Q: What is the target?

A: It is a Lactobacillaceae protein containing a PadR transcription regulator N-terminal domain. The site combines tyrosine-rich helices with strands bearing positively charged side chains.

Q: Here is the target sequence: MNPQLNKGILEMILLLQLQKSDNYAYILSKKAAESLGVTEGAVYPVLKRLEKKNLVSTYDIPHGKRIRKNYHLLDSGEDYLTALLEQWKKINQAVQNNIKENFNEK

And here is the starting 80-residue minibinder: MSERYTKREYRDAWIFLIIFLDDYGDDDGTIVELLAEARREGYPFLPGKDEVIRYLESIDLSDEERADVDRAIAIAEAAD

Folding the sequences together gives this model.
């Protein structure tokens, strides 16, 4: 699959997960990987890039005797996600229109 | 003689173990340095693998997390 296309889709999926609730990298990576049939190793660098872009933040939470790092969607990440979803809707609409034209052959 | 796992599968197992170090590690700078080193050197194995495995065995993981970690460790050890 095209790495550039996967990157944008992985960003959307990760940001959508965080829009629903904060979580840690294992769960975020596992769910996104399952969604696209890729490995967690392909997803994790995308998550770290979102952090580097200041679209998400991290904070420590208690976990038993230790701490665990949680991720949180920032307001900038919300704006970025909105733009990605608008672009995806345009692409999806274009693809669906062409599929329907093929099924309506004369 | 064919390899049991591809280079990509080995690297993915290694990155998977690093996810747990990122989540539960006390020193985030160490994880970034490990990832950067692995990329520069193209290592077929984890730097400090035994220490990483021992650390991951010491933390209280869910049954699902433990199963996933054990699978990744088995892949990483098969590359030795």
């Amino acid at each position: 699959m095209n790495p550039q296309l996967n990157k944008g889709i992985l960003e959307m999926i990760l940001l959508l997960q965080l829009q629903k609730s904060d979580n840690y990298a294992y769960i975020l990576s596992k769910k996104a990987a399952e969604s696209l049939g890729v490995t967690e190793g392909a997803v994790y660098p995308v998550l770290k890039r979102l952090e580097k872009k200041n679209l998400v933040s991290t904070y420590d939470i208690p976990h038993g005797k230790r701490i665990r790092k949680n991720y949180h969607l920032l307001d900038s990440g919300e704006d970025y996600l909105t733009a990605l979803l608008e672009q995806w809707k345009k692409i999806n609409q274009a693809v669906q229109n062409n599929i329907k034209e093929n099924f309506n052959e004369k | 003689m064919s390899e049991r796992y591809t280079k990509r599968e080995y690297r993915d197992a290694w990155i998977f173990l690093i996810i747990f170090l990122d989540d539960y590690g006390d020193d985030d700078g160490t994880i970034v340095e490990l990832l950067a080193e692995a990329r520069r050197e193209g290592y077929p194995f984890l730097p400090g693998k035994d220490e990483v495995i021992r650390y991951l065995e010491s933390i209280d993981l869910s049954d699902e997390e433990r199963a996933d970690v054990d699978r990744a460790i088995a892949i990483a050890e098969a590359a030795d």

How do they meet?

A: The binder's first helix lays I15, F16, I19 and F20 across a patch around target Y26 and Y44, while its D22 pairs with target K48 and K69. Acidic residues on its fourth helix reach target Y24, Y26 and K30. All structures and binding outcomes here are computed, with no experimental test. Each trial is compared with the baseline, the best design so far.

Q: Trial 1 makes D28→E in a loop with no steady target contact, and L35→Y in helix 2, where leucine grazes target Y44. Does affinity improve?

A: No, predicted affinity is steady, and the baseline stays. Neither new side chain keeps a target contact, which probably explains the indifference.

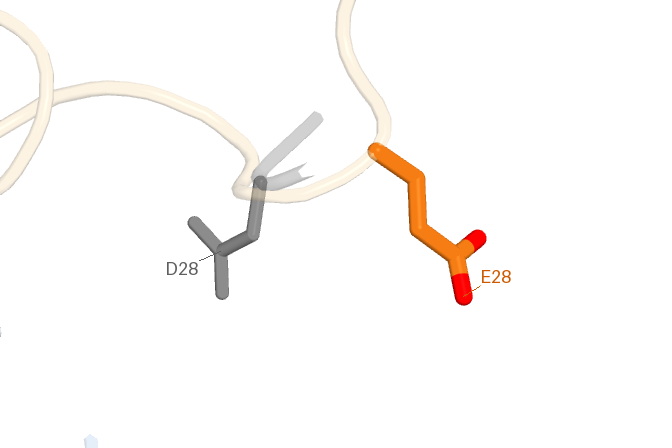
D28→E, with the old binder overlaid on the new pose; close-ups show old side chains gray, new ones orange and target residues blue, though none is near enough here. Throughout, dashed lines are the polar contacts of just the one model drawn; the text goes by what most predictions agree on, which may be fewer bonds.

Q: Trial 2 makes D22→V and Y24→E in helix 1. Besides its salt bridges, D22 hydrogen-bonds to target Y44 and Y71; binder Y24 rests against target H63 and R68. Is this a gain-of-binding variant?

A: No, it is predicted to lose binding and is dropped. No reliable pose emerges. Losing either the polar network or the aromatic contact could be responsible.

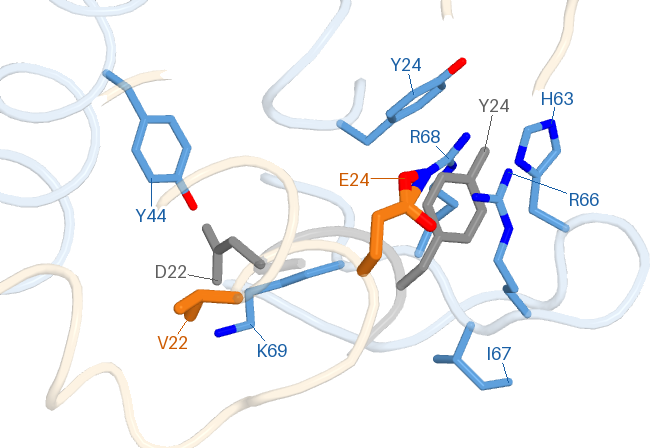
D22→V and Y24→E, with target Y44, H63, R68 and K69.

Q: Trial 3 pairs D22→Y with D23→E. In helix 1, D23 touches target Y24 and A25 and hydrogen-bonds to the backbone of target A25, Y26 and K69. Verdict?

A: Detrimental in the prediction, with the binder's placement uncertain. Glutamate keeps the charge but may overreach the backbone, and tyrosine may crowd position 22.

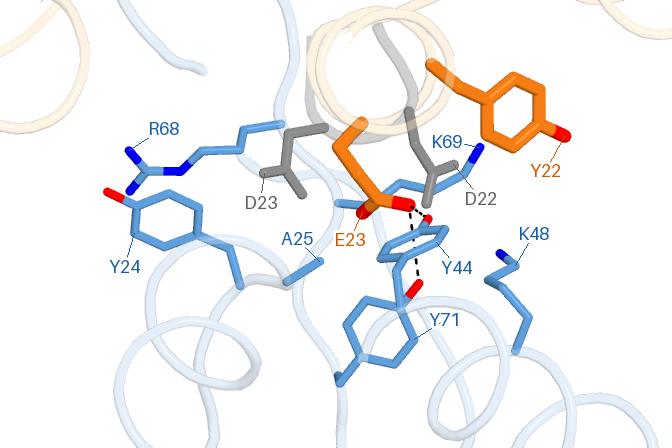
D22→Y and D23→E, with target A25, Y44, K48 and K69.

Q: Trial 4 makes I19→P and E64→L. I19 sits among target A25, Y26, E40 and Y44, and E64 in helix 4 pairs with target K30. What happens to binding?

A: Predicted binding is severely impaired, leaving no dependable pose. Proline lacks a backbone hydrogen-bond donor and may disrupt helix 1, while leucine cannot form the salt bridge.

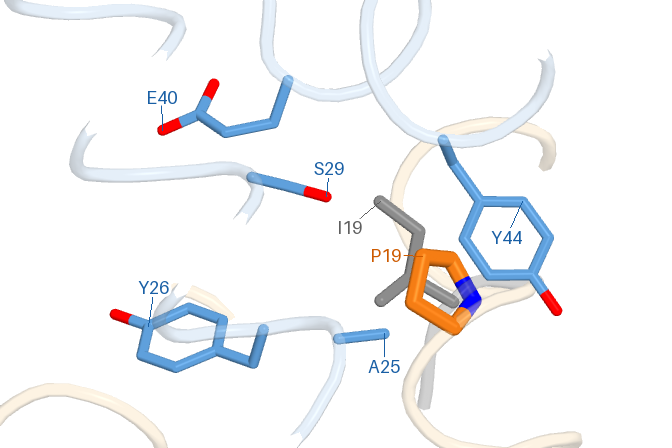
I19→P, with target A25, Y26, E40 and Y44.

Q: Trial 5 combines D12→K, where the helix 1 aspartate hydrogen-bonds to target T39, with D22→S beside the target lysines. Is affinity higher?

A: No, computed affinity is about the same, so neither is kept. K12 only brushes target T39, S22 retains the hydrogen bond to target Y44, and some nearby packing is lost. The salt bridges at 22 thus seem dispensable, at least in this pairing.

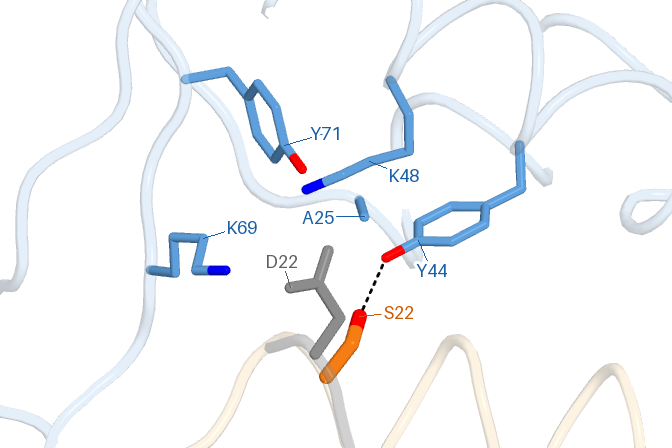
D22→S, with target Y44, K48, K69 and Y71.

Q: Trial 6 puts D22→L into that same polar network and D28→L into the noncontacting loop. Does it gain binding?

A: No, modelled binding falls sharply, and no pose is trustworthy. Unlike serine, leucine cannot hydrogen-bond to target Y44, a plausible cause, though the loop replacement may contribute.

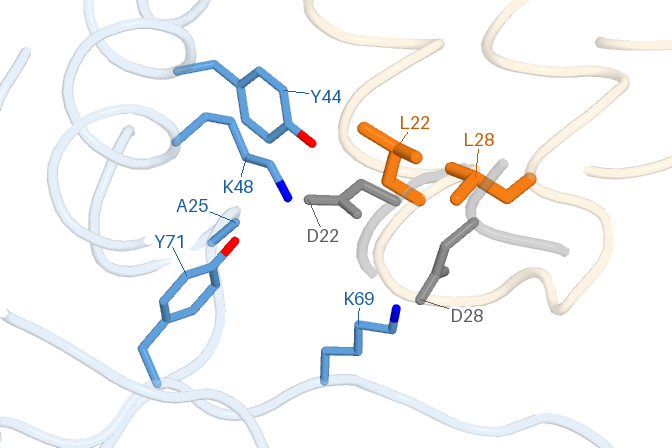
D22→L and D28→L, with target Y44, K48 and K69.

Q: Trial 7 makes I18→R and D68→L. I18 in helix 1 grazes target Y44; D68 in helix 4 hydrogen-bonds to target Y26 and pairs with K30. Verdict?

A: Predicted to be detrimental, without a settled pose. Leucine can make neither polar link, and arginine may be unwelcome near the target's lysines.

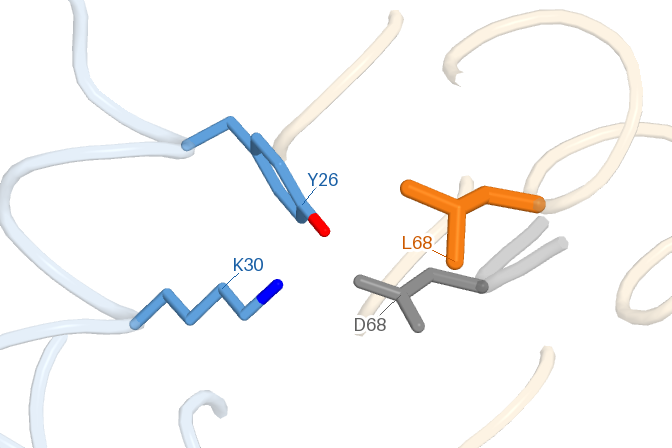
D68→L, with target Y26 and K30.

Q: Trial 8 makes D23→E and D68→E, lengthening the acids that hold the target backbone and target Y26 and K30. Explain the effect.

A: It greatly impairs predicted binding, and the contacts cannot be assigned. Charge is unchanged, so reach probably matters at one or both positions.

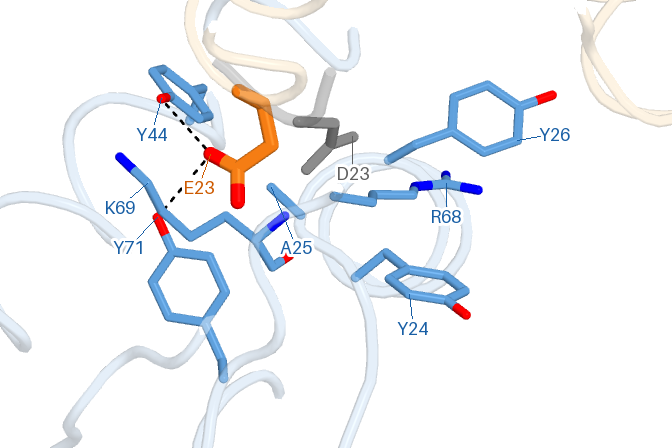
D23→E, with target Y24, A25, Y26 and K69.

Q: Trial 9 makes L35→R and, in helix 3, Y55→F. The old residues just skim target Y44 and R66, respectively. Does affinity improve?

A: No, expected affinity is steady, and the starting design remains the baseline. R35 has no lasting contact, while F55 leans on target R66 and binder E64 on target K30, apparently adding little.

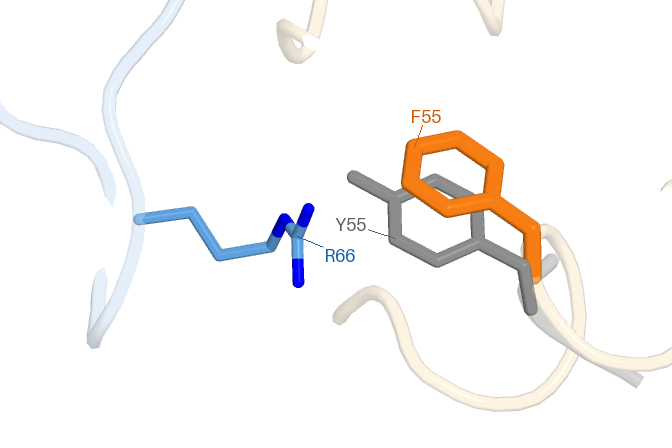
Y55→F, with target R66.

Q: Trial 10 makes I18→F at the edge of target Y44, and E65→L in helix 4, where glutamate hydrogen-bonds to target Y24 and touches Y26. Should this count as a gain?

A: No, a large loss is predicted, with no clear pose. Removing the hydrogen bond or adding bulk at 18 could explain it.

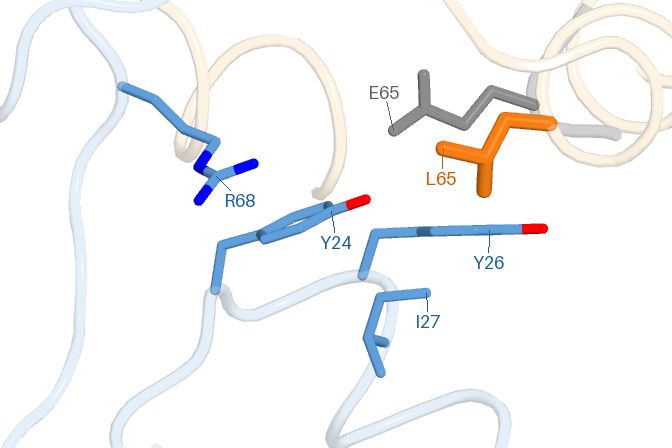
E65→L, with target Y24, Y26 and R68.

Q: Trial 11 makes D22→R at the lysine-facing position and D60→F in a binder loop that lightly touches target H63. Verdict?

A: Detrimental, as modelled, and the placement is uncertain. Arginine may be repelled by target K48 and K69, although its effect is not isolated.

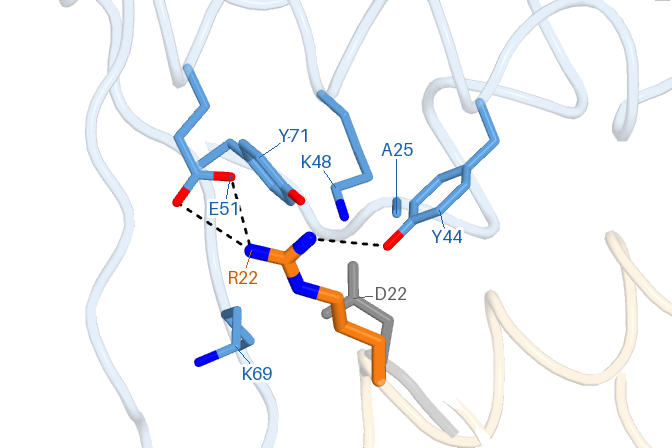
D22→R, with target Y44, K48, E51 and K69.

Q: Trial 12 makes F20→L, where the ring meets target Y26, and D23→I, where the acid holds the target backbone. What does that do?

A: It impairs computed binding and yields no reliable pose. The loss of either ring packing or side-chain hydrogen bonding is a likely cost.

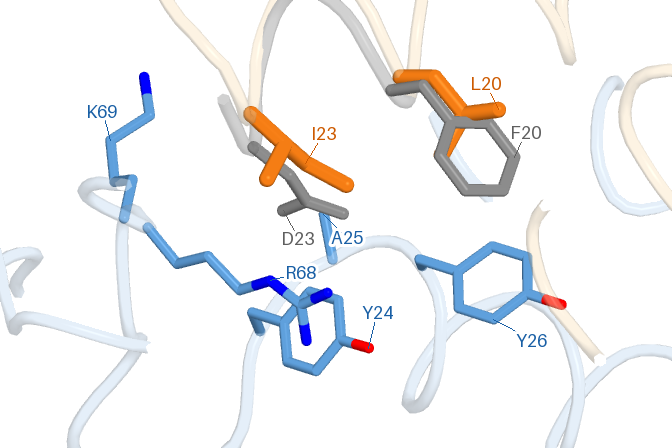
F20→L and D23→I, with target Y24, A25 and Y26.

Q: Trial 13 makes I19→M amid target A25, Y26, E40 and Y44, and T30→S at a noncontacting helix 2 position. Does affinity improve?

A: Yes, predicted affinity improves, and both join the baseline. M19 touches target A25, Y26 and Y44, while S30 stays off the interface. Binder D12, L15's predecessor aside, gains packing with target G41, as do I15 with P45 and E64 with K30. Flexible methionine may help the helix settle, but serine could contribute.

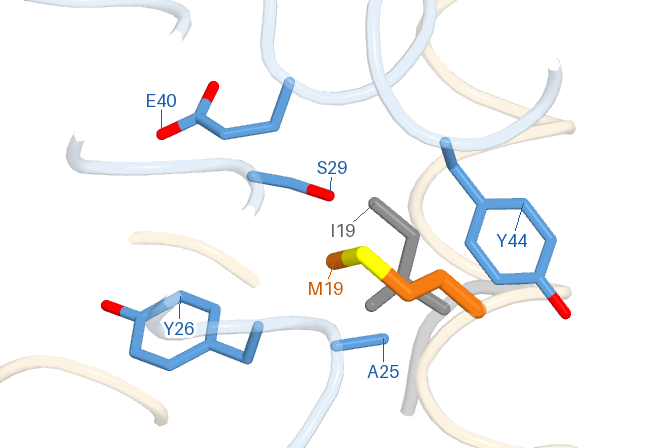
I19→M, with target A25, Y26, E40 and Y44.

Q: Trial 14 makes D12→L and E64→I. D12 now contacts target T39 and G41, and E64 pairs with target K30. Is this a gain-of-binding variant?

A: No, it loses heavily in the prediction, with no dependable pose. These hydrophobic side chains can supply neither the hydrogen bond nor the salt bridge, which may leave the interface poorly anchored.

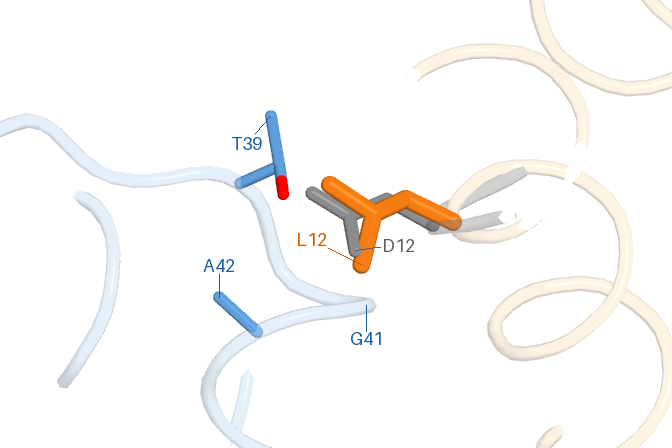
D12→L, with target T39, G41 and A42.

Q: Trial 15 makes Y24→H and G29→P. Binder Y24 touches target H63 and now hydrogen-bonds to R68; G29 begins helix 2 and has no steady contact. Verdict?

A: Beneficial in the prediction, so both are kept. H24 rests on target R68. Binder D26 gains a salt bridge to target K69, despite nearing the like-charged target D60, and binder I59 leaves target R66. The smaller ring may let the loop approach, or proline may steady the helix's start.

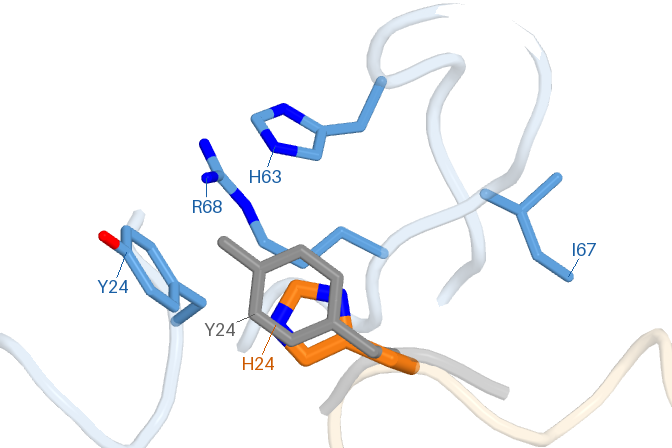
Y24→H, with target H63, I67 and R68.

Q: Trial 16 makes M19→L and D28→T. M19 contacts target A25, Y26 and Y44, while D28 now grazes target R66. Explain the effect.

A: Modelled binding is greatly impaired, so the baseline stays. The binder shifts: L19 meets target Y44, P45 and K48, T28 has no steady contact, and binder D22 loses its hydrogen bond to target Y44. New links from binder D23 to target K48 and Y71 apparently do not compensate. Leucine's branching may fit poorly, though the loop also changed.

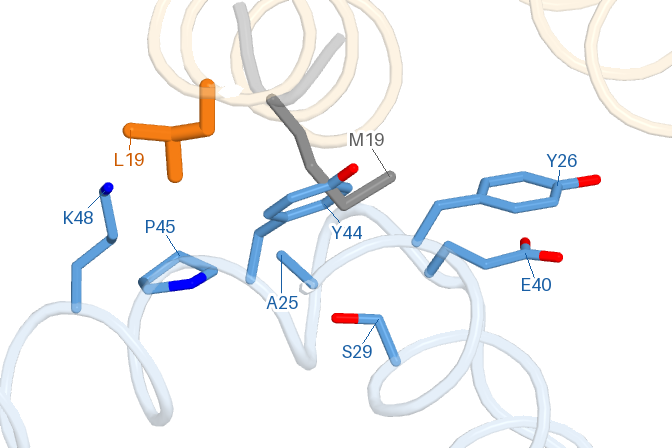
M19→L, with target A25, Y26, Y44, P45 and K48.

Q: Trial 17 makes Y5→F and L46→N, both in loops without steady target contacts. Is affinity higher?

A: No, predicted affinity drops, and neither is kept. Both remain off the interface, yet binder D23 loses contacts with target Y24 and A25. The contacts offer no direct explanation; an effect on the binder's fold is possible.

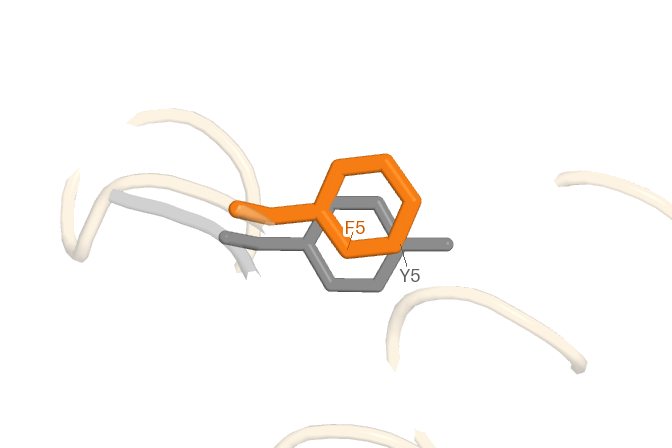
Y5→F, with no target residue close enough to draw.

Q: Trial 18 makes I15→L and F16→L in helix 1. I15 touches target G41, Y44 and P45, and F16 touches target Y26 and E40. Does it gain binding?

A: Yes, it gains predicted binding, and both are kept. L15 retains target G41 and P45, while L16 only brushes E40 and G41. Binder H24 now hydrogen-bonds to the target I67 backbone, and binder R39 to target Y44. Less bulk may permit this adjustment. D23 loses the same contacts as in trial 17, so their loss alone seems not to decide the outcome.

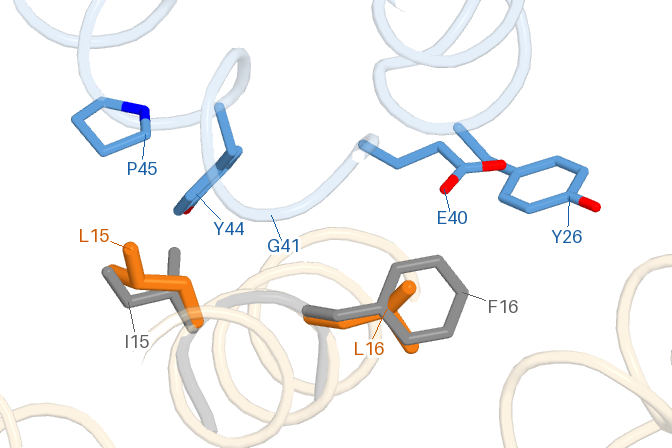
I15→L and F16→L, with target Y26, E40, G41, Y44 and P45.

Q: Which design is best overall?

A: The trial 18 design, carrying I15→L, F16→L, I19→M, Y24→H, G29→P and T30→S. It is predicted to bind far better than the start, with a confidently modelled interface. Its sequence is: MSERYTKREYRDAWLLLIMFLDDHGDDDPSIVELLAEARREGYPFLPGKDEVIRYLESIDLSDEERADVDRAIAIAEAAD

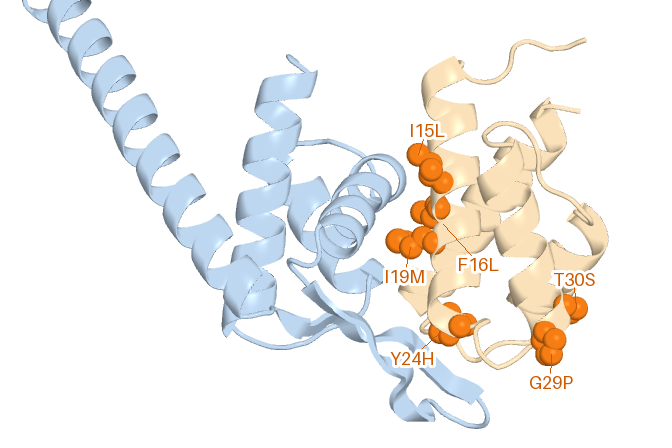
The final complex, with the target pale blue, the binder pale orange and side chains that differ from the start as orange spheres.

Q: What does this target want from a binder?

A: The predictions favor a hydrophobic face on helix 1: leucine at 15 against target G41 and P45, methionine at 19 among target A25, Y26 and Y44, and phenylalanine at 20 on target Y26.

Around it, they favor polar partners: binder D12 for target T39, D22 and D26 for the target's K48 and K69 patch, and H24 for target I67 and R68. On helix 4, they favor E64, E65 and D68 facing target Y24, Y26 and K30. Position 22 seems to need a small hydrogen-bonding side chain, and every variant replacing binder D23 or D68 fares worse, even with glutamate.

They disfavor hydrophobic replacements for the interface acids tested, arginine or tyrosine at 22, and proline or leucine at 19. Because every trial changes two residues, these single-position preferences remain inferences.